The target is an N-acetyltransferase from a Chloroflexota bacterium. Its binding site lies mostly on β-strands, where exposed hydrophobic side chains are bordered by charged ones.

Target sequence: MNDTPGEGPRIVDAPDAGRYEARLDGQLVGFSEYRLRQDRIIFVHTVVLPEFEGRGFGSRLAAGALDDARARGLSVVPRCPFIAAYIRGHPAYADLVSGSAGEGPAQPAVD

Starting nanobody (VHH): QVQLQESGGGLVQPGGSLRLSCAASGTGSSLQLLGWYRQAPGKERELVASIFRNGKTSYAESVEGRFTISRDNVKNTLYLQMNSLKPEDTAMYYCRDFIRNSWGQGTQVTVSS

The predicted pose of the binder on its target:
């Protein structure tokens, strides 16, 4: 966990790149690539650069991306193993998962 | 600013091999993370493989064991060795610099069955 206020990475949406980005002093330190649909966001690929691993930046990235998805009214499809694991460890985000009305994420043919 | 140029695509029979190259050029480029994506007709662009400057790699499950990503840090060139090609590997293949979010123009791979 990064306990230094104001020195943690900023989590920003970069829609032209199709990803949320974690940036520390302007430097990209990680990203979570997504595919955006009308009412859902599909997380497909999450990276923290090796020199920044082990500093809690992946968790900050996941939290920031999921917080933003909630604020935008998007449901979440966590195809990315990192995001899926983060949600399992943080049940407050479980309601975002597609078909999450008290059920698991595998809800067929919702649209 | 980085410029990426793919080459090496072509027509090949199932079971064949191709080697793709991506030459990177440009002022002050940081090549910390490079990758290959592909886009088949009617499908979204998908990550095939990636490689860090330190050599750590990652592969899509559909290509693991058949494709090998590598890089030459002196020549700033990214490679994708594609063995045991299948018709489902048919796609336009793109090189990406993840840091700058820069893409090449693509090179077509067609595996005829």

Numbering is sequential along each chain, not by an antibody scheme. At the start, binder Leu33, Phe52, Phe98 and Ile99 together cover target Phe31, His45, Val47, Leu49 and Pro50. Salt bridges link binder Glu44 to target Arg35 and Arg37, binder Lys56 to target Glu53, and binder Arg96 to target Glu33. All structures and effects on binding here are computed, not measured.

## Design 1: L33S and F98M

With L33S in CDR1 and F98M in CDR3, the modelled interaction gets much weaker. Leu33 rests against target Phe31 and Val47, whereas serine only grazes target Leu49. Met98 keeps the backbone hydrogen bond to target Arg19 and the contact with Phe31, but loses His45. Nearby, binder Phe52 leaves target Leu49 and binder Asn54 meets target Pro50. Reduced hydrophobic cover is a likely cause.

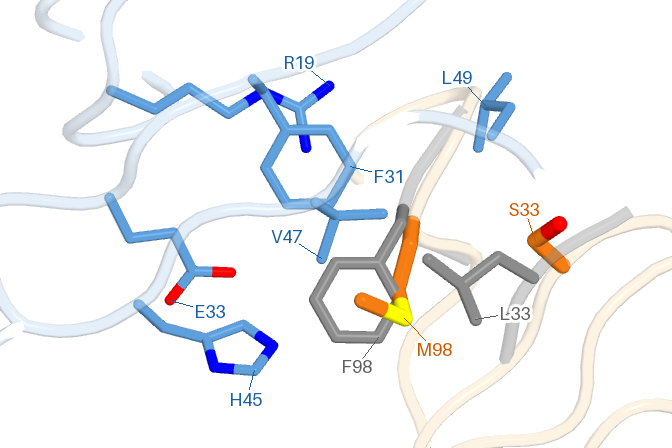
L33S and F98M near target Arg19, Phe31, His45 and Val47, with old side chains gray, new ones orange and target residues blue. Here and below, any dashes link polar atoms that lie close in one sampled model; the text counts only contacts that most of the models share.

## Design 2: Q32N and N101G

Pairing Q32N in CDR1 with N101G in CDR3 ranks far lower than the starting design, still the incumbent. Gln32 only brushes target Glu51, and Asn101 lies against target Ala17. The variant cannot be placed reliably on the target, so contacts cannot show which mutation is responsible.

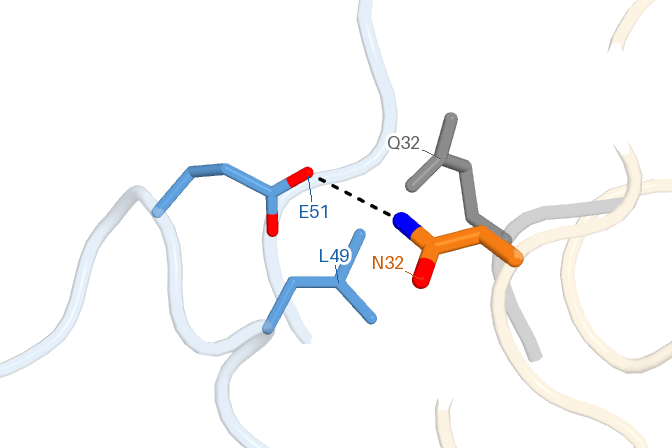
Q32N beside target Leu49 and Glu51.

## Design 3: L33R and K56R

L33R with the CDR2 mutation K56R is predicted to diminish binding sharply. No dependable binding geometry emerges. K56R preserves the charge that pairs with target Glu53, while L33R introduces a charge opposite hydrophobic target Phe31 and Val47, making it the likelier cause.

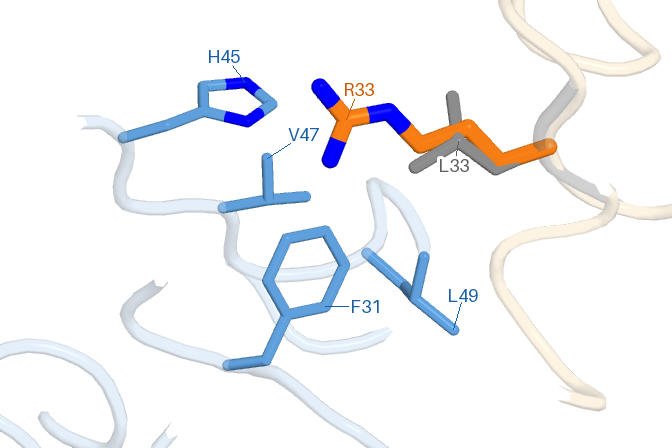
L33R, overlaid on the earlier design's pose, near target Phe31, His45, Val47 and Leu49.

## Design 4: L33V and F98M

The combination of L33V and F98M is inferior by the score. Valine, shorter than leucine, loses target Phe31 and only skims Val47 and Leu49, while Met98 again gives up target His45. Binder Ser50 gains a hydrogen bond to that histidine, but binder Glu44 loses its salt bridge to target Arg35. Position 33 may need reach as well as hydrophobicity.

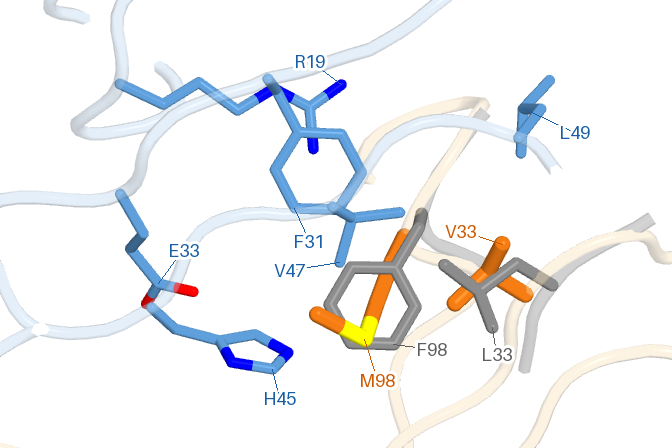
L33V and F98M with target Arg19, Phe31, His45, Val47 and Leu49.

## Design 5: L33R

On its own, L33R ranks far below the incumbent. Again the complex has no trustworthy arrangement, so this mutation is enough to account for design 3. Burying a charge where leucine meets target Phe31 and Val47 probably carries a heavy desolvation cost.

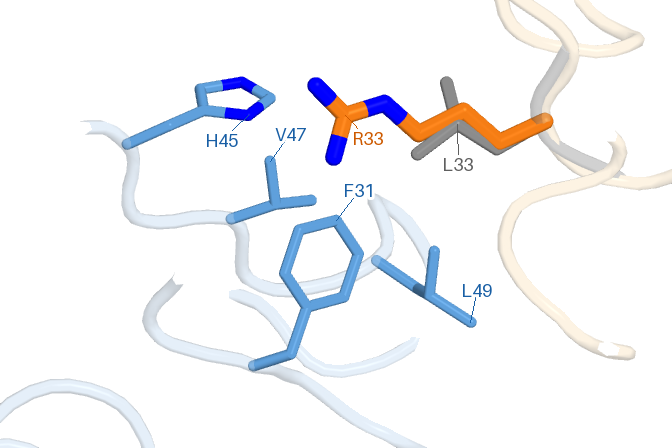
L33R superimposed on the earlier design's pose, beside target Phe31, His45, Val47 and Leu49.

## Design 6: N54M and F98A

N54M in CDR2 and F98A together weaken the modelled interaction greatly. Asn54 lightly touches target Pro50, and methionine finds no lasting partner. Ala98 retains the backbone bond to target Arg19 and contact with Phe31, but not His45. Shrinking a ring to a methyl group plausibly leaves a gap, though the two effects are not separated.

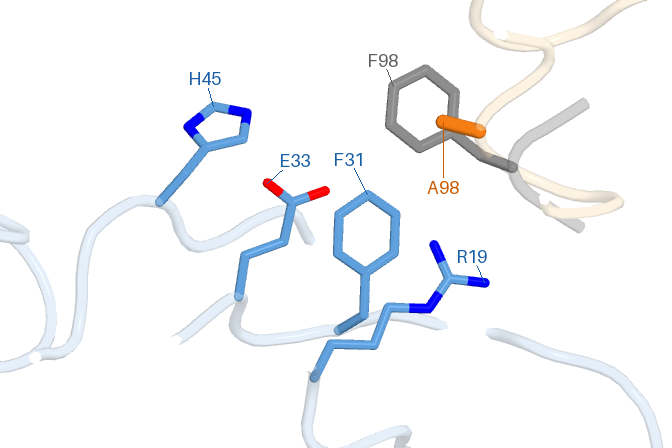
F98A among target Arg19, Phe31, Glu33 and His45.

## Design 7: R96F

R96F, in CDR3, is predicted to diminish binding. Arg96 forms a salt bridge with target Glu33 and a hydrogen bond to the backbone of target Ala17, while phenylalanine makes no consistent contact. Those polar links apparently outweigh any repulsion between Arg96 and nearby target Arg19.

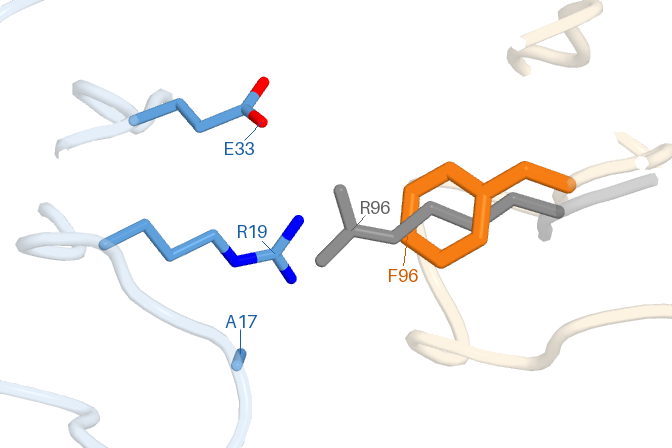
R96F with target Ala17, Arg19 and Glu33.

## Design 8: F52L and F98Y

The design carrying F52L in CDR2 and F98Y ranks lower. Phe52 spans target Val47, Leu49 and Pro50, but leucine reaches only the proline, and binder Lys56 loses its salt bridge to target Glu53. Tyr98 reproduces the contacts of Phe98, which points toward CDR2 without ruling out a cost from the added hydroxyl.

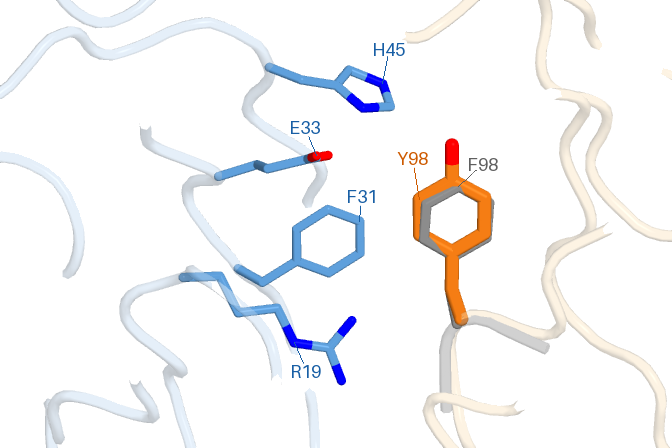
F98Y near target Arg19, Phe31, Glu33 and His45.

## Design 9: K56R

K56R alone is predicted to boost binding, and this design becomes the incumbent. Both lysine and arginine form a salt bridge with target Glu53, so no new partner explains the gain. The broader guanidinium group may meet the carboxylate with better geometry.

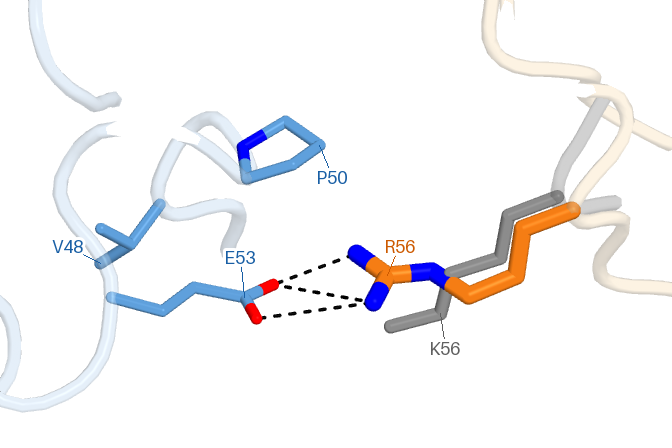
K56R beside target Val48, Pro50 and Glu53.

## Design 10: L33Y and F98M

With L33Y and F98M added, the modelled interaction gets stronger, and both join K56R in the incumbent. Tyr33 covers target Phe31 and Val47 as leucine does, and adds a hydrogen bond to target His45. Met98 lets go of that histidine but holds target Arg19 and Phe31. Tyrosine seems well suited to a hydrophobic patch with a polar edge, although the gain belongs to the pair.

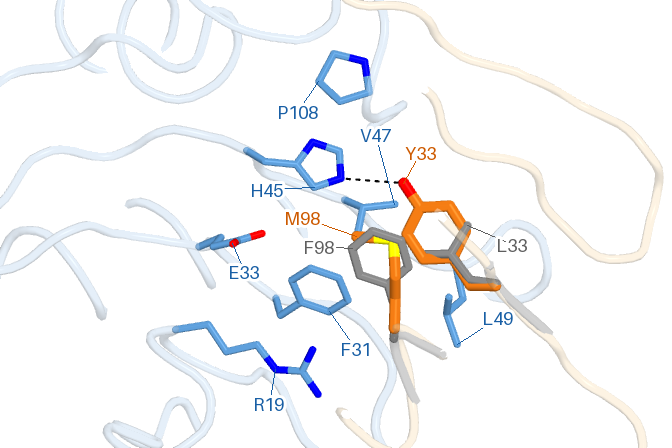
L33Y and F98M, with the old binder laid onto the new pose, near target Arg19, Phe31, His45 and Val47.

## Design 11: I99L

The CDR3 mutation I99L leaves the ranking essentially unchanged and is not kept. In this background, both isomers sit against target Leu28 and Leu49 and bond through their backbone to target Arg19. Binder Arg96 loses its hydrogen bond to target Ala17 with no evident net cost.

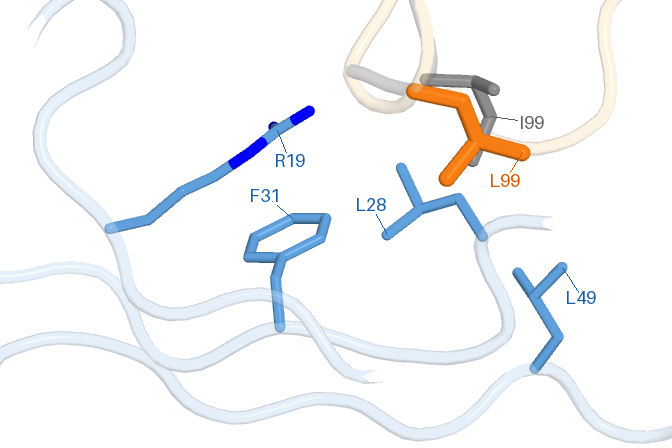
I99L among target Arg19, Leu28, Phe31 and Leu49.

## Design 12: Y59V

By the score, Y59V in CDR2 is about level with the incumbent, which stays. Tyr59 makes glancing contact with target Pro105 and Ala106, and valine with only the latter. This position appears peripheral.

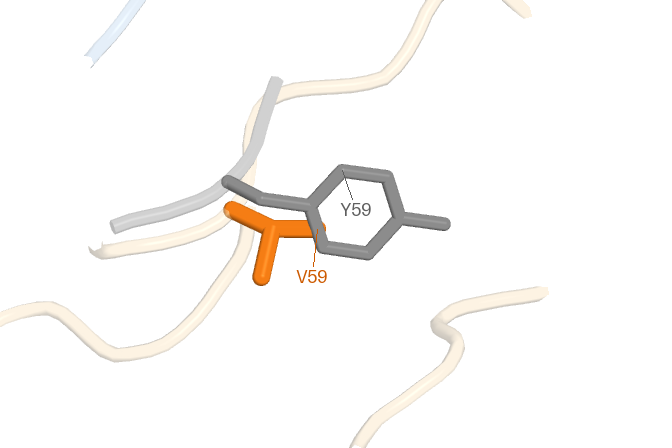
Y59V, with no target residue close enough to be drawn.

## Design 13: S58T and N101Y

S58T in CDR2 combined with N101Y is far inferior by the score. Position 58 trades a faint touch on target Pro105 for one on His45. Tyr101 keeps target Ala17, adds Arg19 and Glu21, and hydrogen-bonds to that glutamate, while binder Arg96 loses its bond to target Ala17. That same loss is tolerated in design 11, so the contacts do not readily explain the drop.

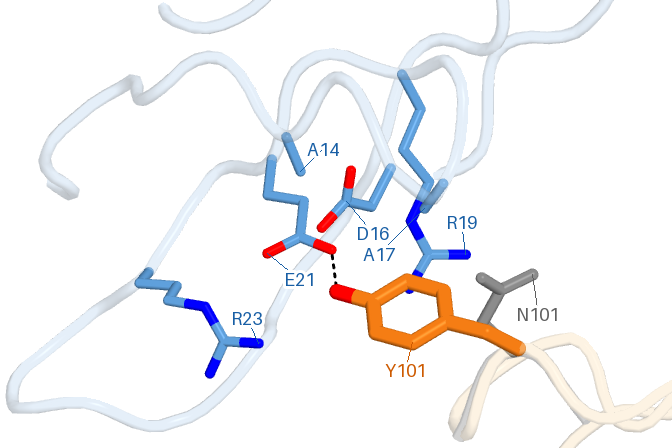
N101Y near target Asp16, Ala17, Arg19 and Glu21.

## Design 14: M98A

M98A makes the modelled interaction much weaker. Both residues bond through the backbone to target Arg19 and touch target Phe31, so the partners alone do not explain it. Alanine presumably fills too little space, in keeping with design 6.

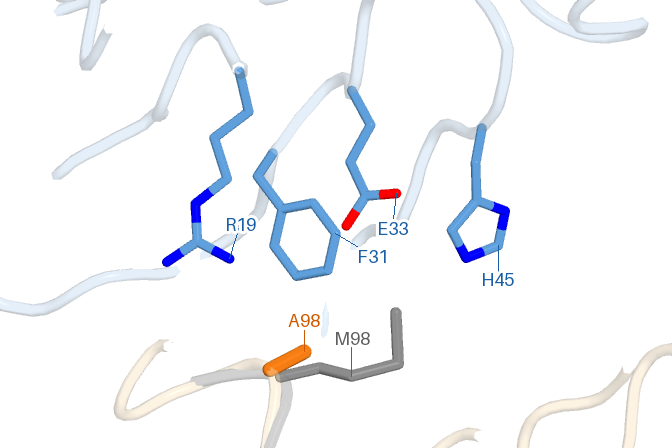
M98A with target Arg19, Phe31, Glu33 and His45.

## Design 15: S58F and I99V

Together, S58F and I99V rank higher, and both enter the incumbent. Where Ser58 scarcely reaches target Pro105, Phe58 lies against target His45. Val99 preserves isoleucine's contacts with target Arg19, Leu28 and Leu49. The new aromatic packing is the likelier source of the gain, but neither mutation is tested alone.

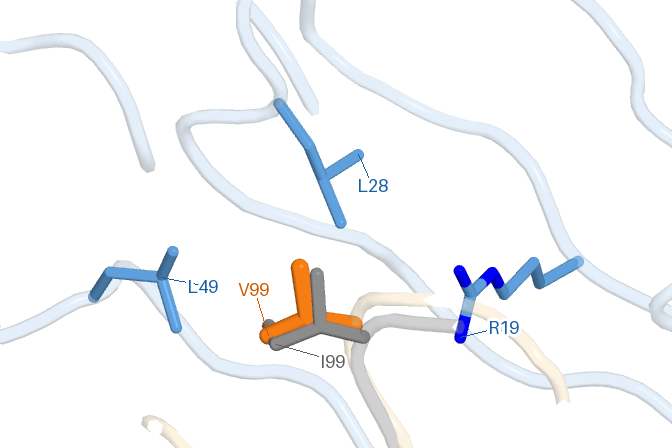
I99V beside target Arg19, Leu28 and Leu49.

## Design 16: M98F

The reversion M98F has little effect on predicted binding, so Met98 stays. Phe98 keeps target Arg19 and Phe31, and both it and binder Tyr33 gain packing against target His45, while binder Val99 loses its backbone bond to target Arg19. These changes may offset each other. The tie also suggests that L33Y drives the gain in design 10.

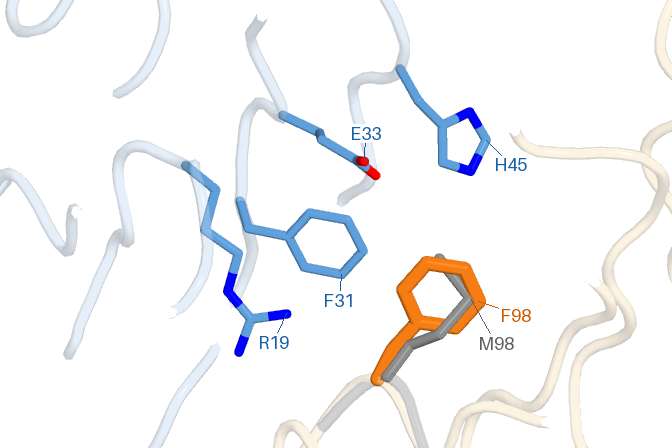
M98F among target Arg19, Phe31, Glu33 and His45.

## Design 17: N101Q

N101Q is inferior to the incumbent by the score. The longer amide keeps target Ala17 and reaches Arg19, while binder Arg96 again loses its bond to target Ala17. As with tyrosine, extra bulk here may disturb how CDR3 sits.

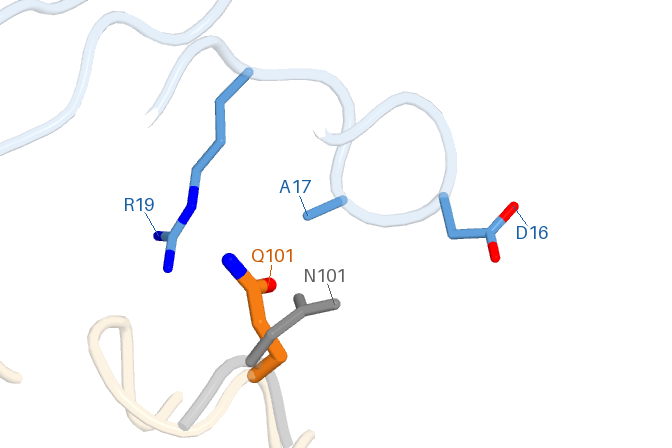
N101Q near target Asp16, Ala17 and Arg19.

## Final design

The best overall is design 15, which carries L33Y, K56R, S58F, F98M and I99V. It ranks far higher than the start, and its interface is predicted with confidence.

Final sequence: QVQLQESGGGLVQPGGSLRLSCAASGTGSSLQYLGWYRQAPGKERELVASIFRNGRTFYAESVEGRFTISRDNVKNTLYLQMNSLKPEDTAMYYCRDMVRNSWGQGTQVTVSS

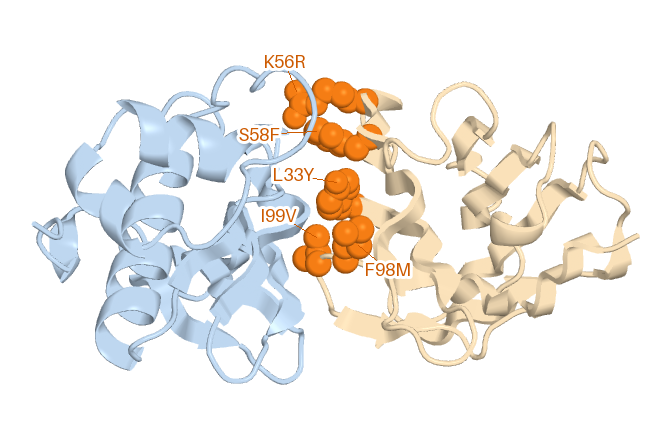
The whole final complex, with the target pale blue, the binder pale orange and the side chains that differ from the start as orange spheres.

## What this target wants

The predictions favor large, uncharged binder side chains over the target's hydrophobic strands. Tyr33 covers target Phe31 and Val47 while bonding to His45, and methionine or phenylalanine at binder position 98 also meets target Phe31. Binder Phe52, across target Val47, Leu49 and Pro50, and binder Phe58, on target His45, appear useful, though only paired mutations test them. At binder position 99, isoleucine, leucine and valine all reach target Leu28 and Leu49.

Around this core, the predictions favor complementary charge: binder Arg56 for target Glu53 and binder Arg96 for target Glu33. The unmutated framework adds a hydrogen bond from Tyr37 to target Glu33, packing from Leu47 on target His45, and salt bridges from Glu44 and Glu46 to the target's Arg35–Arg37 patch.

In the binder, the predictions argue against arginine or short side chains at 33, alanine at 98, phenylalanine at 96 and, more tentatively, replacing Asn101, where larger residues touch more of the target yet appear only in lower-ranking designs.